The target is a phage integrase family protein from Lachnospiraceae.

Target sequence: MEDEIPLVINYLRENPSLFNYGILFTFQTGLRVGELSALKPSDKHGRIIKVRRIEDKYRNENGKWVITIKEHSKTDAGNRDLILPSSACDTFEEIMKLRQDGEFLFEQNGKRIRGNAFNKHLSRICEKLDIPHRTMHKIRKTYGTTLIDNHVDERFITEQMGHADISTTKKLYYFSNKTRKAKEEQIEQAVYF

Starting minibinder sequence: MTPIELFFVMDDAQYIIDQLEASEETRKEIHAILKRLQEFKDAGFDSDDIEPYKEELNKLLNQ

Backbone model:
Amino acid sequence: MEDEIPLVINYLRENPSLFNYGILFTFQTGLRVGELSALKPSDKHGRIIKVRRIEDKYRNENGKWVITIKEHSKTDAGNRDLILPSSACDTFEEIMKLRQDGEFLFEQNGKRIRGNAFNKHLSRICEKLDIPHRTMHKIRKTYGTTLIDNHVDERFITEQMGHADISTTKKLYYFSNKTRKAKEEQIEQAVYF
Amino acid sequence: MTPIELFFVMDDAQYIIDQLEASEETRKEIHAILKRLQEFKDAGFDSDDIEPYKEELNKLLNQ
Repeated sequence: MEDEIPLVINYLRENPSLFNYGILFTFQTGLRVGELSALKPSDKHGRIIKVRRIEDKYRNENGKWVITIKEHSKTDAGNRDLILPSSACDTFEEIMKLRQDGEFLFEQNGKRIRGNAFNKHLSRICEKLDIPHRTMHKIRKTYGTTLIDNHVDERFITEQMGHADISTTKKLYYFSNKTRKAKEEQIEQAVYF
Repeated sequence: MTPIELFFVMDDAQYIIDQLEASEETRKEIHAILKRLQEFKDAGFDSDDIEPYKEELNKLLNQ
């Protein structure tokens, strides 16, 4: 429910940790949990985070679950430059202070933090706060609905969330330098957390 | 239904495949749903046709 969102946000801010800031960053960016888990420190460029890879889970020939990092292809809508609100830039800086050195942004004990670990951590927060259980996927939907509710252009929302069809050349030309600044302002005004 | 609502439904389906450890039978069902939703997208879509798929996906997400 939307009235429970401030409780979760306040908890995340008041209890600094790599897991909690990863969850907060998801509120602020709408990343898929597999994309969050696959972020590298080098992915952030000013007000942009480059979304280039995702944790992928599949069942091998022996019926066992295998987890790997899959690079987004250049034509995949998931391959995108995600425009950040200033709050996400602040959260990223706090993550950089807390993180261990390593290949991935989110590591614990020398290993990448898996998407499932974020989900398990979020579930514990919901239990502690005595609110209905939520997943990282629900947080991503909250980002999308927040942009809708704040009248962000729908095509821009799909671009941010990795759903955009970028084959239309006329629209790409329409979104020149002027559009970039307008997009930054829309995200800044819409993302209140 | 708007194009962005169709994208959210497809996103739900992809999340189930990517992050949930669903049975082989369920995965086949989800892939069939994704194929059907892609056909709606390609045809310029009719939002009234997707409600049964939304209901099915919500059940899987909430179990």

All structures and outcomes here are computed predictions of the binding interface, not measurements.

## Trial 1: Met10Gln

What does the binder mutation Met10Gln do to binding?

Result: It greatly weakens predicted binding. Met10, in helix 1, has no steady target contact, yet the variant cannot be placed reliably on the target. The contacts do not explain why.

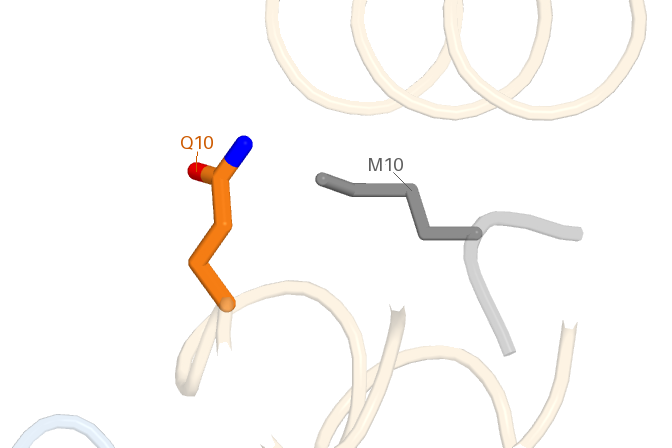
Met10Gln overlaid on the earlier pose, with the old side chain gray and the new one orange; target residues, blue elsewhere, are too distant to appear. Dashes in these pictures mark polar contacts in a single prediction; only those that persist from model to model count as bonds in the text.

## Trial 2: Ile4Thr and Phe8Tyr

If Ile4Thr and Phe8Tyr were made, would you expect a stronger or weaker binder?

Result: Much weaker, by prediction, with no dependable binding position. In helix 1, Ile4 originally rests against the target's Ile148, Glu154 and Ile157, and Phe8 against its Gly144, Ile148 and Met161. Adding hydroxyl groups probably suits this largely hydrophobic patch poorly, though neither mutation can be blamed individually.

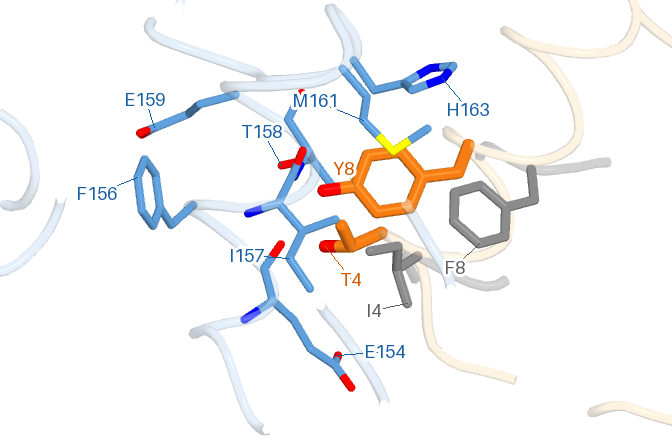
Ile4Thr and Phe8Tyr overlaid on the earlier pose, near target Glu154, Ile157 and Met161.

## Trial 3: Asp12Tyr and Tyr15Asn

Do Asp12Tyr and Tyr15Asn make a better or a worse binder?

Result: A far worse predicted binder, whose placement becomes uncertain. In the starting helix 1, Asp12 hydrogen-bonds to target His137 and forms a salt bridge with target Lys141, while Tyr15 leans on the same histidine. Losing the charge pair is a plausible cause, but this trial does not isolate it.

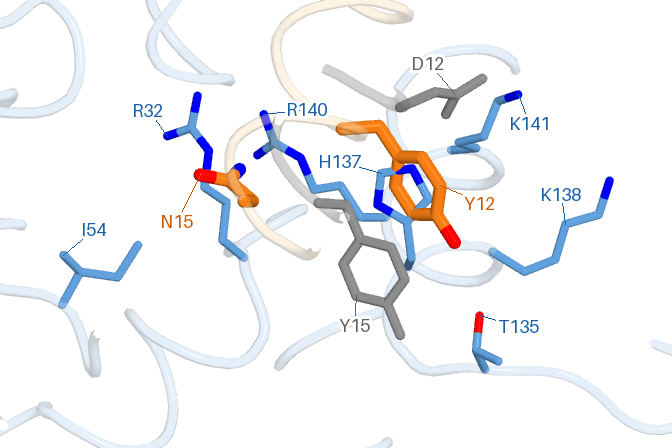
Asp12Tyr and Tyr15Asn overlaid on the earlier pose, near target His137 and Lys141.

## Trial 4: Ala22Pro

What does Ala22Pro do to binding?

Result: It strengthens predicted binding and is kept. The loop residue Ala22 only grazes target Trp65, and proline makes no steady contact. Its ring restricts the backbone, so it may help by stiffening the loop.

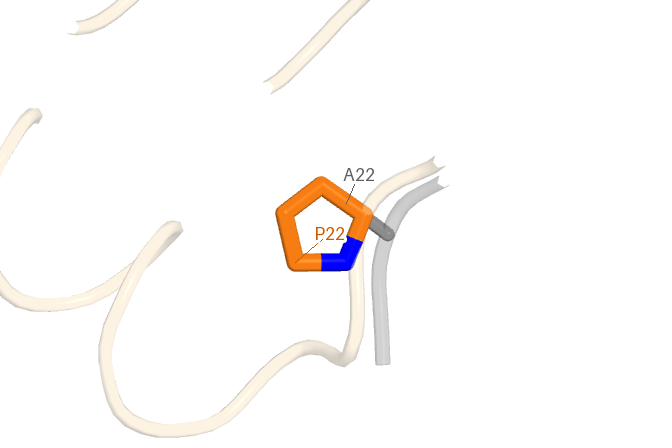
Ala22Pro, with no target residue near enough to draw.

## Trial 5: Gln14Tyr and Leu20Gly

With Gln14Tyr and Leu20Gly, would you call the binder stronger or weaker?

Result: Stronger in the prediction, and both mutations carry forward. Neither original residue touches the target steadily. Now Tyr14 in helix 1 lies against target Arg32 and Ala164, while Gly20 in the loop brushes target Trp65.

The binder also shifts, bringing Pro52 and Tyr53 of helix 3 onto target Ile166. Its Glu21 trades a salt bridge with target Lys57 for one with Arg59, and its Asp11 and Gln19 lose packing against target His163 and Val33, respectively. The broader footprint may explain the gain, which belongs to the two mutations together.

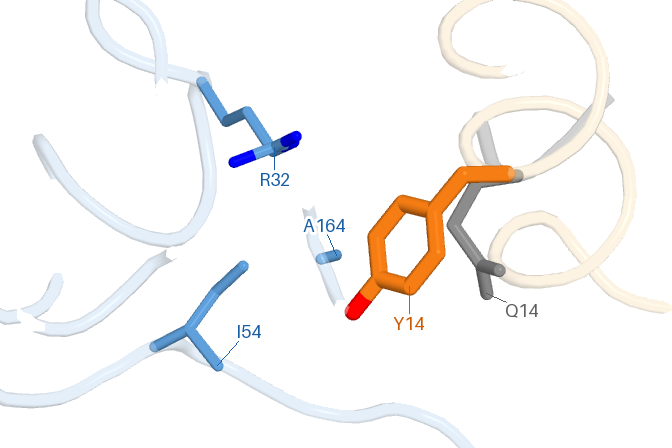
Gln14Tyr beside target Arg32, Ile54 and Ala164.

## Trial 6: Tyr15Asn

Does Tyr15Asn alone make this a better or a worse binder?

Result: A worse one, as modelled. Both side chains reach from helix 1 to target His137. Asparagine offers less surface, but the unchanged partner leaves the cause unclear.

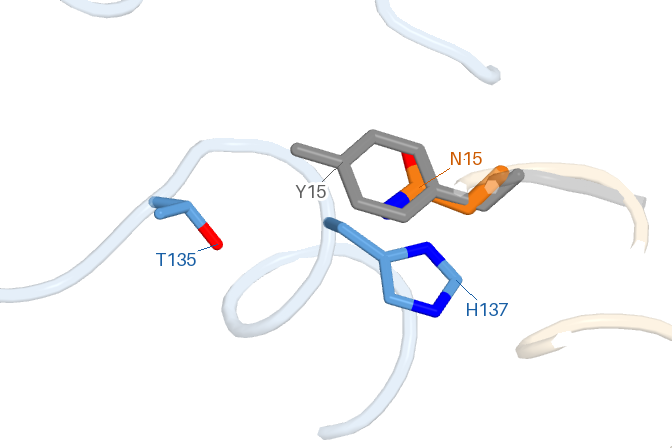
Tyr15Asn beside target Thr135 and His137.

## Trial 7: Tyr14Leu

What does Tyr14Leu do to binding?

Result: It sharply weakens predicted binding. Leucine meets target His163 instead of Arg32 and Ala164, and binder Tyr53 loses target Ile166. New packing elsewhere, against target Lys141 and Ser167, does not compensate. A flat aromatic ring probably fits alongside arginine better than a shorter, branched side chain.

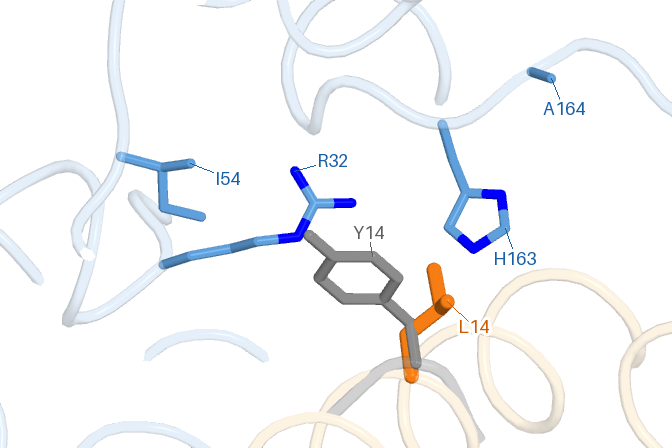
Tyr14Leu beside target Arg32, His163 and Ala164.

## Trial 8: Pro52Phe

If Pro52Phe were made, would binding be stronger or weaker?

Result: Weaker, by prediction. Pro52 in helix 3 sits against target Ile166, whereas phenylalanine finds no steady partner, and neighboring Tyr53 loses Ile166 too. The compact proline may help seat this part of the helix.

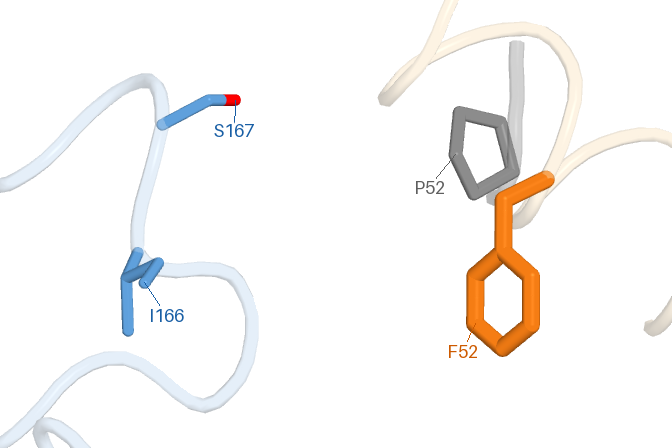
Pro52Phe beside target Ile166 and Ser167.

## Trial 9: Tyr14Leu and Asp48Gln

Would you judge the binder better or worse with Tyr14Leu and Asp48Gln?

Result: Worse than the best design so far, as computed. Leu14 again gives up target Arg32 and Ala164, and only skims His163. Position 48, in helix 3, has no steady contact either way. Among other changes, binder Pro3 gains target Leu172, and binder Met10 gains target Ile166 as Pro52 loses it. The setback is smaller than with Tyr14Leu alone, so Asp48Gln may soften it indirectly.

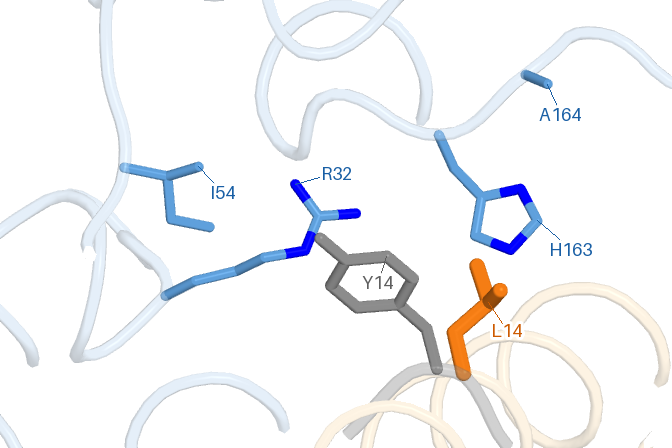
Tyr14Leu near target Arg32, Ile54, His163 and Ala164.

## Trial 10: Asp18Asn

What does Asp18Asn do to binding?

Result: It strengthens predicted binding and is kept. Asp18 in helix 1 holds a negative charge close to the target's negative Asp56. Asparagine, similar in size but neutral, lightly touches target Asp56 and Lys57, so relief of repulsion is the likely benefit. Binder Tyr53 also gains packing against target Ala164.

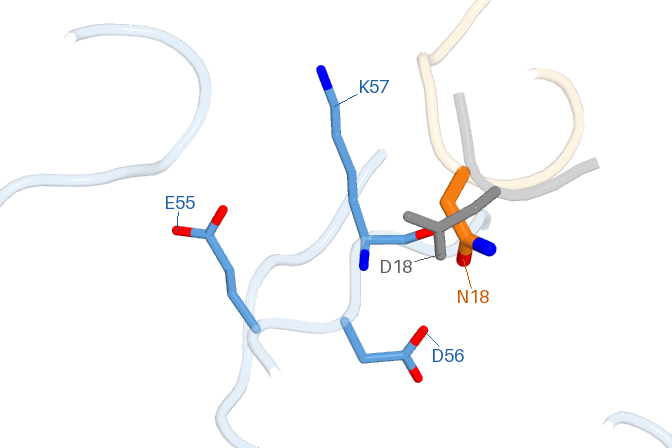
Asp18Asn beside target Glu55, Asp56 and Lys57.

## Trial 11: Tyr15Asn

If Tyr15Asn were made now, would you expect a stronger or weaker binder?

Result: Neither; predicted binding is comparable, and Tyr15 stays. Both residues again contact target His137. Since this mutation hurt earlier, the ring's value seems to depend on the surrounding design.

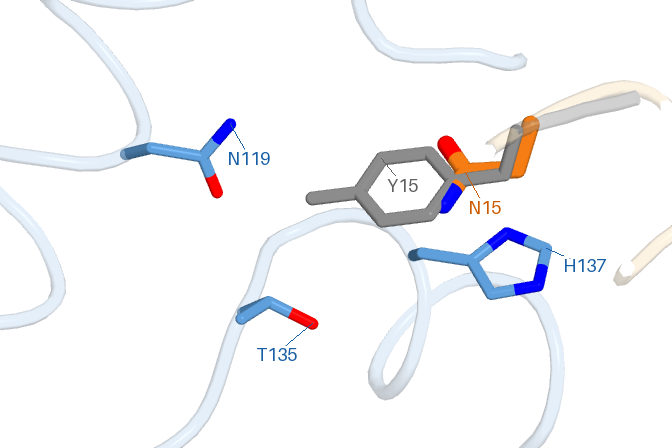
Tyr15Asn beside target Asn119, Thr135 and His137.

## Trial 12: Asp11Met

Does Asp11Met turn this into a better or a worse binder?

Result: A far worse one, by prediction, with no reliable placement on the target. Asp11 in helix 1 forms salt bridges with target Arg32 and Arg140. Uncharged methionine cannot replace them, which suggests that they anchor the interface.

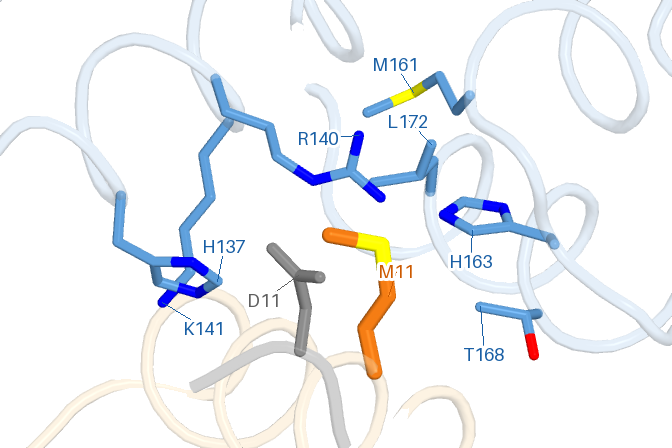
Asp11Met near target His137, Arg140, Lys141 and His163.

## Trial 13: Gly20Met

What does Gly20Met do to binding?

Result: It weakens predicted binding. Gly20 brushes target Lys57 and Trp65, while methionine holds no steady contact. Such light contacts explain little, but the loop may need a backbone shape that glycine adopts more easily.

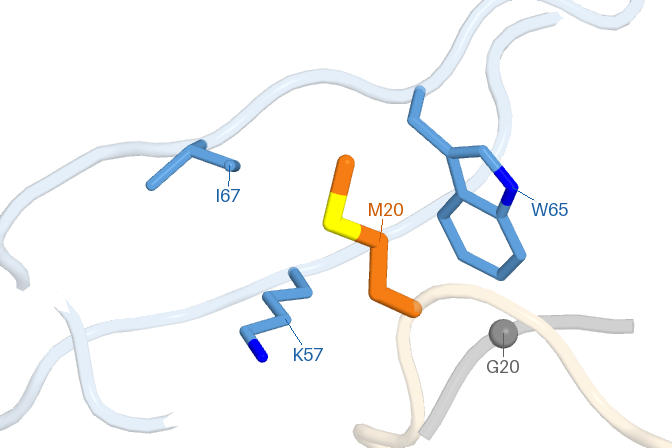
Gly20Met near target Lys57, Trp65 and Ile67.

## Trial 14: Met10Gln

If Met10Gln were made in the best design so far, would binding be stronger or weaker?

Result: Stronger, as modelled, and the mutation is kept. Neither residue contacts the target steadily, so the reason is unclear. The same mutation badly hurt the starting design, showing how much a predicted effect can depend on the rest of the sequence.

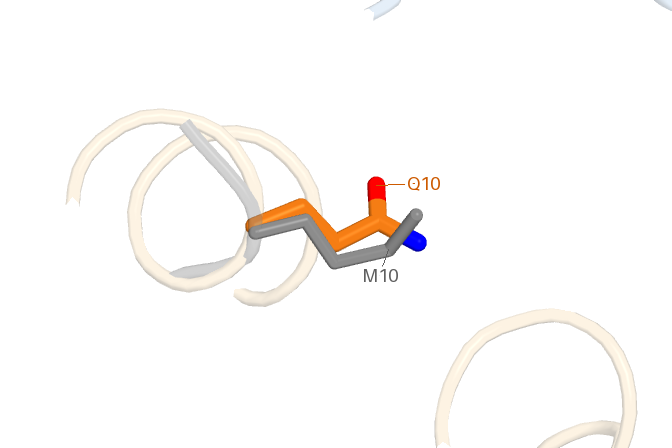
Met10Gln, with no target residue near enough to draw.

## Trial 15: Phe7His

Would you judge the binder better or worse with Phe7His?

Result: Worse in the prediction. Phe7 in helix 1 nestles against target Thr158, Met161, Gly162 and His163. Histidine loses Met161 and Gly162 and picks up Ile166. The binder shifts, gaining some contacts but losing others with target Glu154, Ala164 and Trp65. The smaller, more polar ring probably fills this site less well.

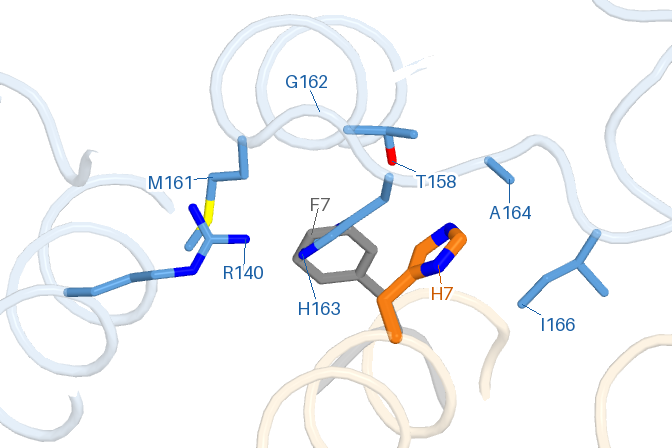
Phe7His among target Thr158, Met161, Gly162, His163 and Ile166.

## Trial 16: Gln63Tyr

What does Gln63Tyr do to binding?

Result: Nothing notable; predicted binding holds steady, and Gln63 stays. At the binder's end, glutamine touches and hydrogen-bonds to target Arg59. Tyrosine lies against target Arg59 and Trp65 without that bond, and binder Glu21 loses its salt bridge and hydrogen bond to the same pair. Added packing may offset the lost polar contacts.

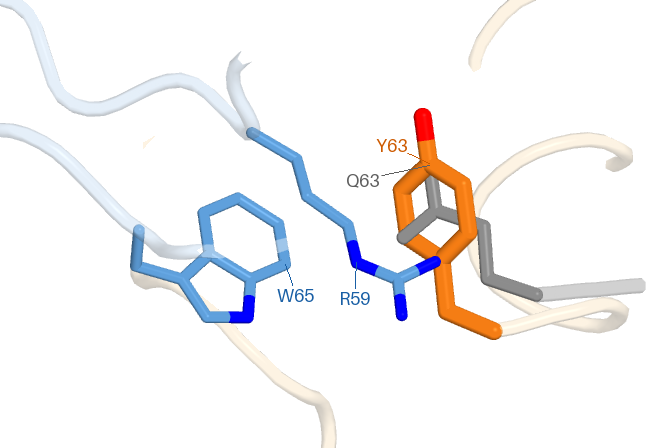
Gln63Tyr beside target Arg59 and Trp65.

## Trial 17: Ile4Leu and Leu60Asp

With Ile4Leu and Leu60Asp, would you call the binder stronger or weaker?

Result: Weaker, by prediction. Leu4 keeps target Glu154 and Ile157 and adds Ile148. In helix 3, Asp60 loses leucine's contact with target Trp65, and binder Glu21 loses its hydrogen bond to that tryptophan. Removing a hydrophobic partner from Trp65 may be the cost, but neither mutation is tested alone.

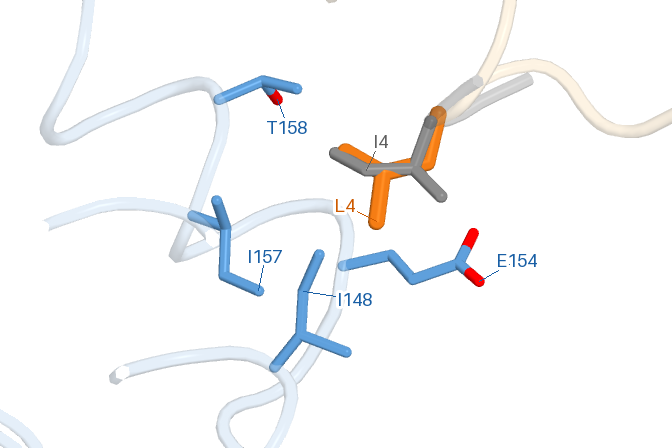
Ile4Leu beside target Ile148, Glu154 and Ile157.

## What the predictions favor

The best design overall comes from trial 14 and carries Met10Gln, Gln14Tyr, Asp18Asn, Leu20Gly and Ala22Pro. It is predicted to bind far better than the start, with a confidently modelled interface.

Final sequence: MTPIELFFVQDDAYYIINQGEPSEETRKEIHAILKRLQEFKDAGFDSDDIEPYKEELNKLLNQ

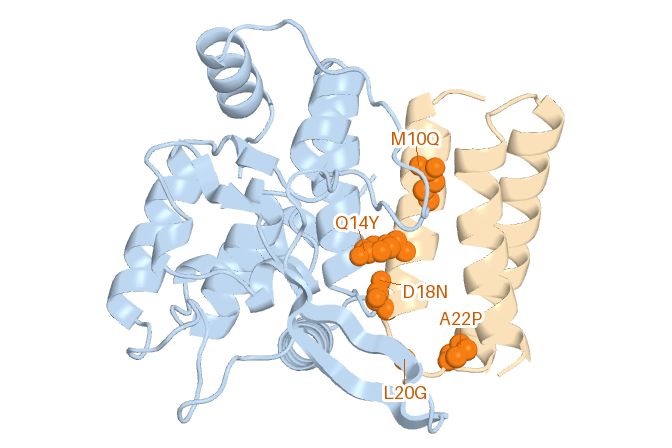
The final complex, with the target pale blue, the binder pale orange and side chains that differ from the start as orange spheres.

The predictions favor an interface built on binder helix 1. Hydrophobic Ile4, Phe7 and Phe8 cover the target around Ile148, Ile157 and Met161. Acidic Asp11 and Asp12 pair with target Arg32, Arg140 and Lys141. Position 14 favors tyrosine against target Arg32 and Ala164, and position 18 a neutral side chain near target Asp56.

Beyond that helix, they favor Gly20 and Pro22 in the binder's loop, its Pro52 and Tyr53 against target Ile166, and its Glu21 and Leu60 around target Trp65. They argue against adding polarity at the hydrophobic patch, removing the acidic anchors, or putting bulky residues at binder positions 20 and 52. Preferences at positions 10 and 15 depend on context and are worth retesting as a design changes.